# Mutating a minibinder against a Bacillales helix-turn-helix regulator

The target is a helix-turn-helix transcriptional regulator from Bacillales.

Target sequence: MGKLAIQLFRQCLPVFQTLSDPHRQDILLHLHENGPLSVSDLTARLSLSRPAVSHHLKLLLQAGLLACEQQGTQRIYSLQLEEPAALLRELLETVERECLAPPAGGASIPSPRQVHSTDTPSDKEEPS

Starting binder sequence: NPFSDKETIEKIQKIGMFFYKYIDKKYYKGLKDLVELGEEFLKTGDEEKAKKKLIEIVKKVKQ

In silico complex, binder last:
Amino acid sequence: MGKLAIQLFRQCLPVFQTLSDPHRQDILLHLHENGPLSVSDLTARLSLSRPAVSHHLKLLLQAGLLACEQQGTQRIYSLQLEEPAALLRELLETVERECLAPPAGGASIPSPRQVHSTDTPSDKEEPS
Amino acid sequence: NPFSDKETIEKIQKIGMFFYKYIDKKYYKGLKDLVELGEEFLKTGDEEKAKKKLIEIVKKVKQ
Repeated sequence: MGKLAIQLFRQCLPVFQTLSDPHRQDILLHLHENGPLSVSDLTARLSLSRPAVSHHLKLLLQAGLLACEQQGTQRIYSLQLEEPAALLRELLETVERECLAPPAGGASIPSPRQVHSTDTPSDKEEPS
Repeated sequence: NPFSDKETIEKIQKIGMFFYKYIDKKYYKGLKDLVELGEEFLKTGDEEKAKKKLIEIVKKVKQ
């Protein structure tokens, strides 16, 4: 049913909205390339104020794209992709199933055209 | 349109590759189109258009 696909798409919207911003894209790339980083590490790599970096990290956390762990006096951020990936996988598989797969039980009958005319061929009734 | 900029397309496609161990990698190139569709849907609220575009995106990446 196409309704399930659109419902899953709505559930993915926070992920999509978060990924649309070029600074949040850069944060994800830095975390992939460098591993876990603090706010200070990310601020040094981005031309943004520390409060702006913290704001972007909060949005990424809320979308489920990061994990955060306290290490001593610093918060360390890392990629967390399992949950958003599972949701995205479900969306894509549901679209394939609901919208692109052949209908179940709708196998066509590959018979020639036409059912039959009303005639019986006379082979059985033929007197010989 | 920032989704037609080559650098932005390449960044989002690279981010899509972060997901390939969790999803079929044929889909990672479609992430840019999905993000763009999400932004359009948030502006318009048009479910029927979003559904049609979702189908188009998945068809394109299956090829």

All structures and binding effects described here are predicted by computation, and none has been measured.

## Design 1: Y22N and G38Y

With Y22N and G38Y, the binder is predicted to bind far more weakly than the starting design, which remains the incumbent. Tyr22, in the loop after the binder's first helix, lies against target Leu81, Glu82 and Ala85 and makes a backbone hydrogen bond to Arg89. The shorter Asn22 only grazes that patch, and the bond disappears.

In the second helix, Gly38 hardly reaches the target, whereas Tyr38 meets target Phe9, Cys12, Leu13 and Phe16 and hydrogen-bonds to the Phe9 backbone. Nearby, binder Val35 loses target Leu19 and Ser20. The loosened loop, crowding by the new ring, or both may be responsible.

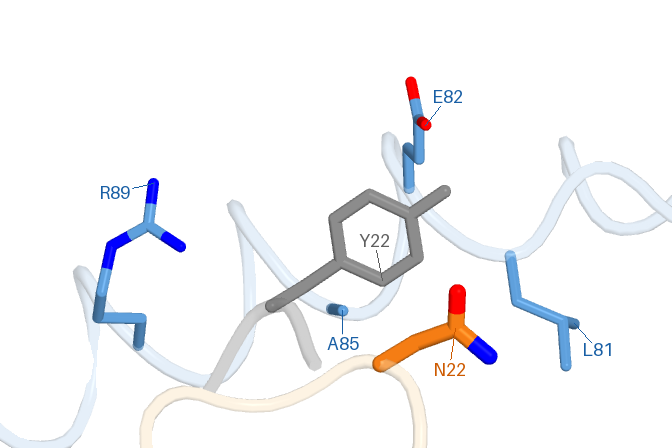
Y22N, with the old side chain in gray, the new one in orange, and target Leu81, Glu82, Ala85 and Arg89 in blue. In every panel, a dashed line is a polar contact in that particular model; only those that persist from model to model count as bonds in the text.

## Design 2: F19P and Y22E

The pair F19P and Y22E is computed to be highly unfavorable. Phe19, in the binder's first helix, rests on a nonpolar patch formed by target Leu81, Pro84 and Ala85. Pro19 meets target Leu88 and Arg89 instead, Glu22 finds no lasting partner, and binder Phe18 loses target Leu29 and His32. Proline may distort the helix, and glutamate may be repelled by target Glu82, but their effects cannot be separated.

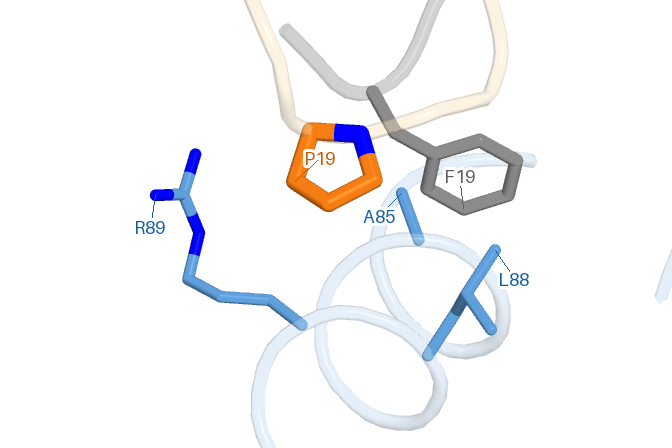
F19P near target Ala85, Leu88 and Arg89, with the old binder superimposed on the new pose.

## Design 3: K25P

K25P leaves computed binding about the same and is not kept. Neither lysine nor proline makes a persistent target contact from this position early in the binder's second helix. Helices often accept proline in their first turn, which may explain the tolerance.

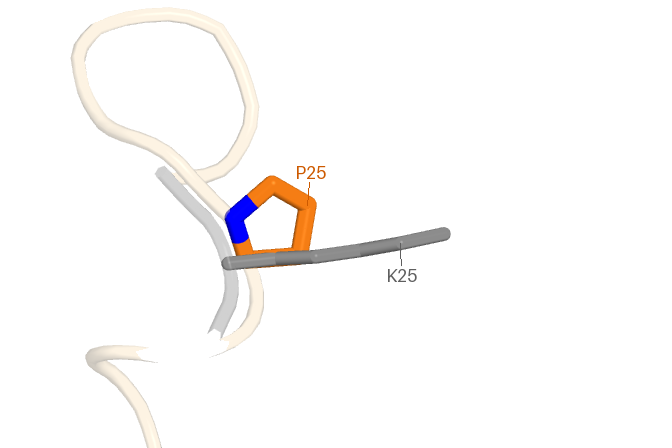
K25P, with no target residue near enough to be drawn.

## Design 4: F19L and L42I

Computed binding goes down with F19L and L42I. Leucine at binder position 19 retains target Leu81, Pro84 and Ala85 and adds Leu88. In the second helix, Leu42 touches target Leu13 and Gln17, while Ile42 keeps only Gln17. Both mutations preserve nonpolar character, so the cost may lie in shape: the loss of a flat ring, branching closer to the backbone, or both.

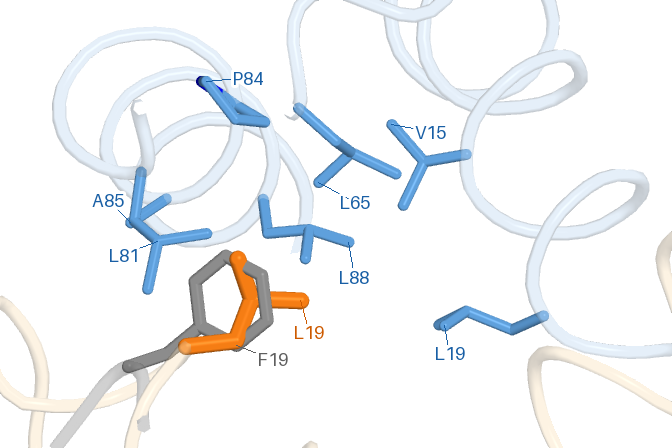
F19L among target Val15, Leu19, Leu65, Leu81, Pro84, Ala85 and Leu88.

## Design 5: F19D and G38A

The design carrying F19D and G38A is expected to be a much weaker binder. Asp19 leaves the patch that Phe19 covers and only brushes target His32, while Ala38 settles against target Phe16. The binder shifts, and its first helix loses contacts with target Gln25 and Leu29. A carboxylate is costly to bury on a nonpolar surface and is a likely cause, although the added methyl group at position 38 may contribute.

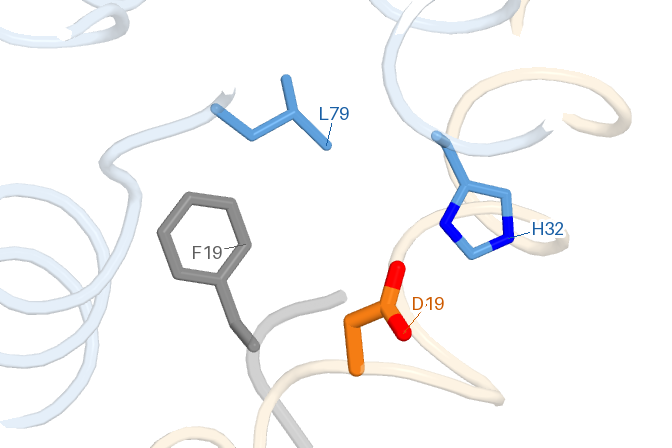
F19D with target His32 and Leu79, the old binder overlaid on the new pose.

## Design 6: K32P and K51L

Together, K32P and K51L are computed to be favorable, and this design becomes the incumbent. Position 32, in the binder's second helix, has no stable target contact before or after. In the third helix, Lys51 only skims target Gly2 and Ile6, whereas Leu51 packs against both. A better nonpolar fit near the target's N-terminus is a plausible explanation, but neither mutation is tested alone.

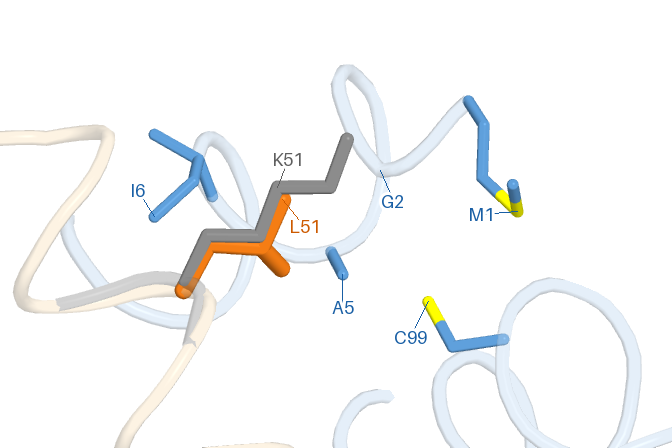
K51L with target Met1, Gly2, Ala5, Ile6 and Cys99, the old binder overlaid on the new pose.

## Design 7: L31Y and G38W

With L31Y and G38W, both in the second helix, computed binding goes down sharply. Binder Leu31 contacts target Phe16 and Leu19. After the mutations Tyr31 is disengaged, and Trp38 takes over those partners. The pose changes, and binder Leu34 and Val35 both lose target Phe16. The bulky indole may displace a helix that fits closely with glycine, though the larger, more polar tyrosine could also be at fault.

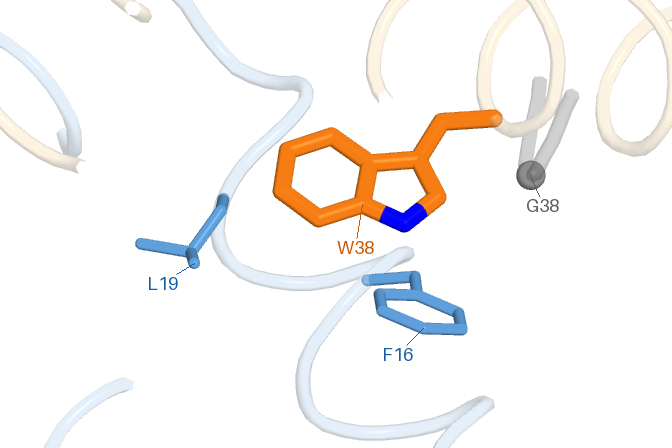
G38W beside target Phe16 and Leu19, with the old binder superimposed on the new pose.

## Design 8: E10V

E10V is computed to be roughly neutral, so the incumbent stands. Neither glutamate nor valine at this first-helix position engages the target consistently, which probably explains why removing the charge matters little.

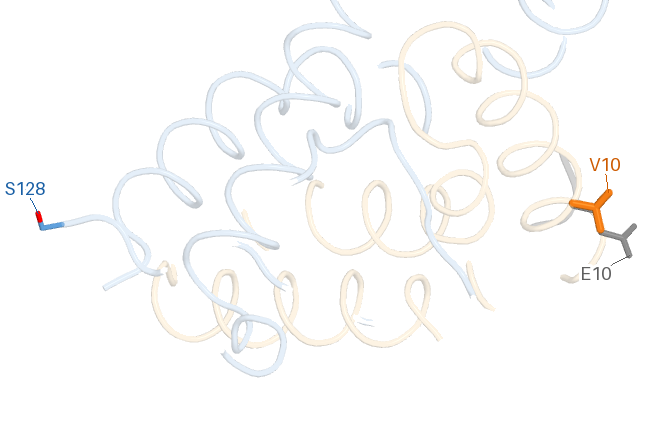
E10V, shown with target Ser128.

## Design 9: I12L

The I12L design is predicted to bind more tightly and becomes the incumbent. Ile12, in the binder's first helix, lies against target Gln25. Leu12 preserves that contact and also reaches target Leu19. The two side chains are isomers, so the benefit probably comes from shape, with the branch farther from the backbone and better placed to meet a nonpolar partner. Leucine's greater preference for helices may also help.

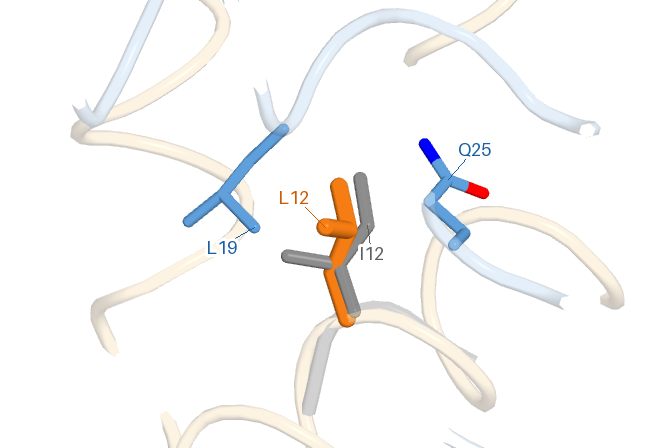
I12L with target Leu19 and Gln25.

## Design 10: L37V and E39M

Computed binding holds about level with L37V and E39M, and neither is adopted. In the binder's second helix, Val37 touches target Phe9 just as Leu37 does. Met39 gives up the hydrogen bond from Glu39 to target Ser20, but stays against that serine and adds target Gln17. Elsewhere, binder Leu34 gains target Leu92 and binder Leu54 loses target Leu91, among other changes. The gains and losses may cancel.

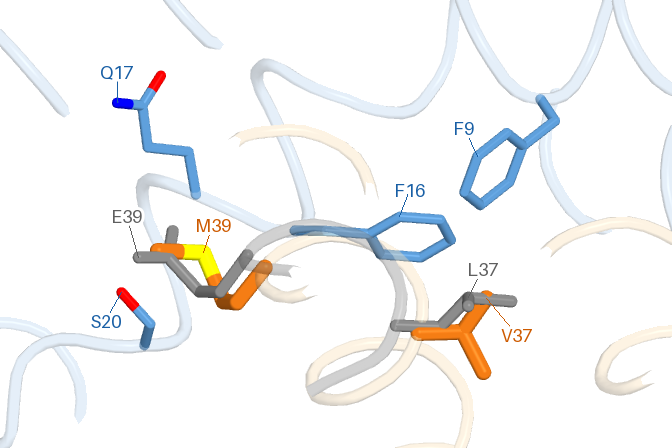
E39M and L37V with target Phe9, Phe16, Gln17 and Ser20.

## Design 11: F18L

The binder with F18L is predicted to bind about as tightly as the incumbent, which stays. Phe18 extends from the first helix across target Leu28, Leu29, His32, Leu79 and Leu81, while Leu18 retains only His32 and Leu81. The contacts do not explain why this smaller footprint costs so little.

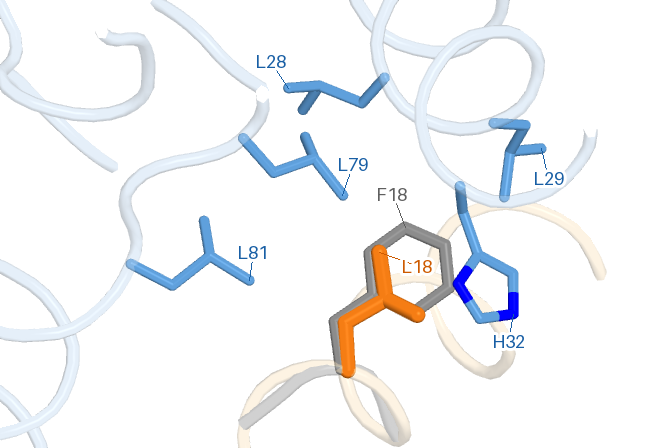
F18L with target Leu28, Leu29, His32, Leu79 and Leu81.

## Design 12: F18M and Y20H

F18M and Y20H make no clear difference to computed binding and are set aside. Binder Met18 keeps target Leu28, Leu29 and His32 but loses Leu79 and Leu81. Position 20, also in the first helix, has no regular target partner as tyrosine or histidine. Together with F18L, this suggests that position 18 can work with a nonpolar side chain that lacks a ring.

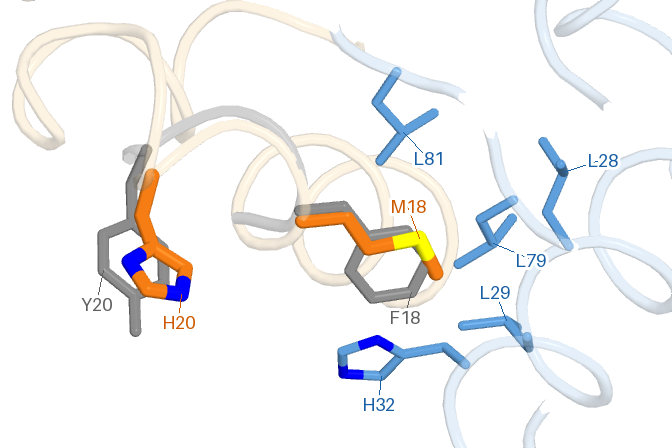
F18M and Y20H with target Leu28, Leu29, His32, Leu79 and Leu81.

## Design 13: K59V

K59V is expected to give a comparable binder and is not carried forward. Lysine and valine both touch target Leu100 from the binder's third helix. Lysine presumably makes this contact through its hydrocarbon stem, a role valine can also fill.

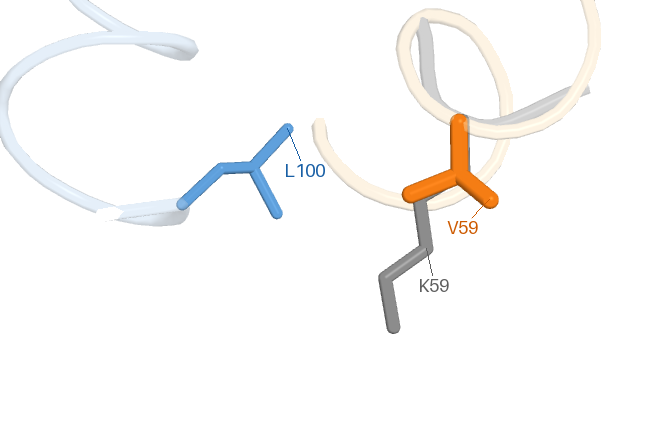
K59V beside target Leu100.

## Design 14: V35Q and K62Y

Combining V35Q with K62Y is computed to be unfavorable. Val35, in the binder's second helix, sits against target Phe16, Leu19 and Ser20. Gln35 keeps only Phe16 and hydrogen-bonds to its backbone. In the third helix, Lys62 leans on target Glu96, while Tyr62 hydrogen-bonds to it and touches Leu100.

Farther away, binder Lys11 loses its salt bridge to target Asp26 and its contacts with Gln25 and Leu29. The new hydrogen bonds, which must compete with water, may not repay these losses. Either mutation could be responsible.

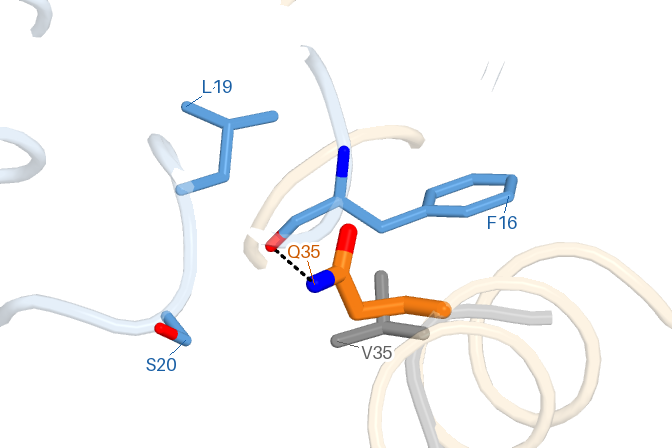
V35Q with target Phe16, Leu19 and Ser20, the old binder overlaid on the new pose.

## Design 15: Y22M and L34W

A binder bearing Y22M and L34W is predicted to bind far more weakly. In the incumbent's loop, Tyr22 hydrogen-bonds to target Glu82 and rests on it and Ala85. Met22 keeps the packing and adds target Leu81, but loses the bond. In the second helix, Leu34 meets target Phe16, and Trp34 also reaches Leu91 and Leu92. The missing hydrogen bond or strain from the indole may outweigh the extra packing, though the contacts alone do not account for so large a drop.

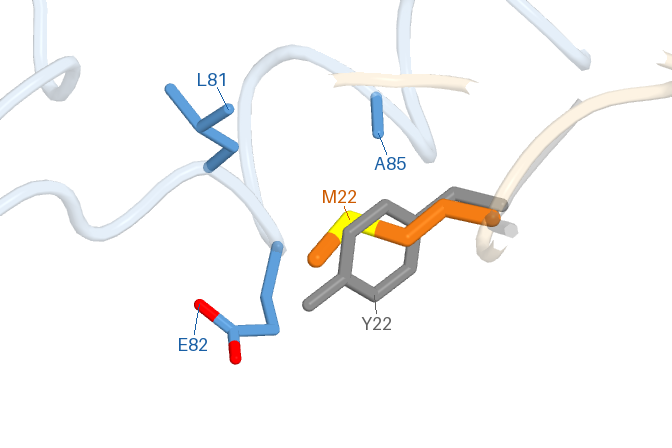
Y22M with target Leu81, Glu82 and Ala85.

## Design 16: F19Y

With F19Y alone, computed binding goes down, and the incumbent is retained. Binder Tyr19 touches target Leu81, Pro84 and Ala85, as Phe19 does. Because the only chemical difference is a hydroxyl, the likely penalty is that of placing a polar group in a snug, nonpolar site.

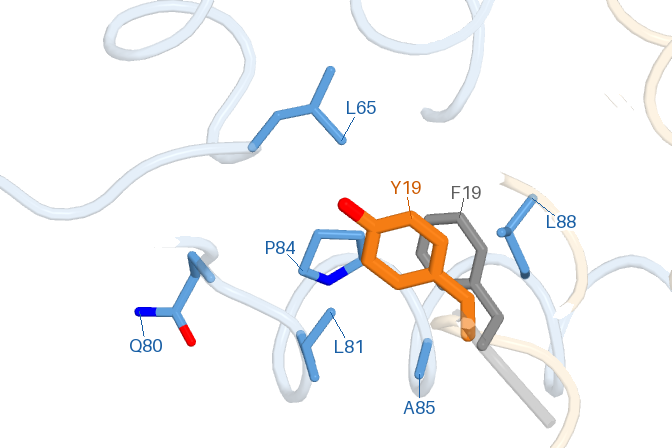
F19Y among target Leu65, Gln80, Leu81, Pro84, Ala85 and Leu88.

## What the predictions favor

The best design overall is Design 9, which carries I12L, K32P and K51L. It is expected to be a stronger binder than the starting design, and its interface is modelled with confidence.

Final binder sequence: NPFSDKETIEKLQKIGMFFYKYIDKKYYKGLPDLVELGEEFLKTGDEEKALKKLIEIVKKVKQ

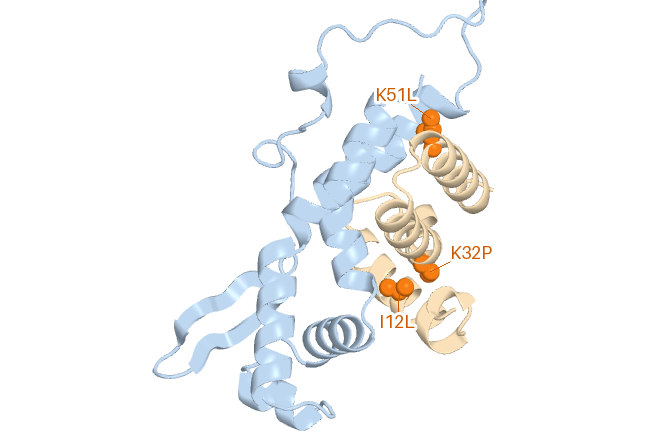
The whole final complex, with the target in pale blue, the binder in pale orange and the side chains that differ from the start as orange spheres.

The predictions favor a broad nonpolar face with closely fitted side chains. On the binder's first helix, the clearest preferences are leucine at position 12, reaching target Leu19, and phenylalanine at position 19, against target Leu81, Pro84 and Ala85. On the second helix, the best design keeps aliphatic Leu31, Leu34 and Val35 over target Phe16 and Leu19, with Phe41 and Leu42 on target Leu13. On the third, Leu51 beside target Ile6 appears useful, although its effect is inseparable from that of binder Pro32.

Polar contacts accompany this face. Binder Tyr22 offers target Glu82 both a ring and a hydrogen bond. Binder Lys11, Lys26 and Glu47 form salt bridges with target Asp26, Glu96 and Arg10, respectively, though none is tested directly. Binder positions 10, 18, 20, 25, 37, 39 and 59 accept the substitutions tried without a clear predicted gain.

The predictions argue against replacing binder Phe19, even with tyrosine. They also caution against enlarging Gly38, replacing Tyr22, or putting bulkier or more polar residues at binder positions 31, 34 and 35, although that evidence comes entirely from paired mutations. On this target, a side chain that reaches more residues does not reliably raise computed binding, and its shape and polarity appear to matter more.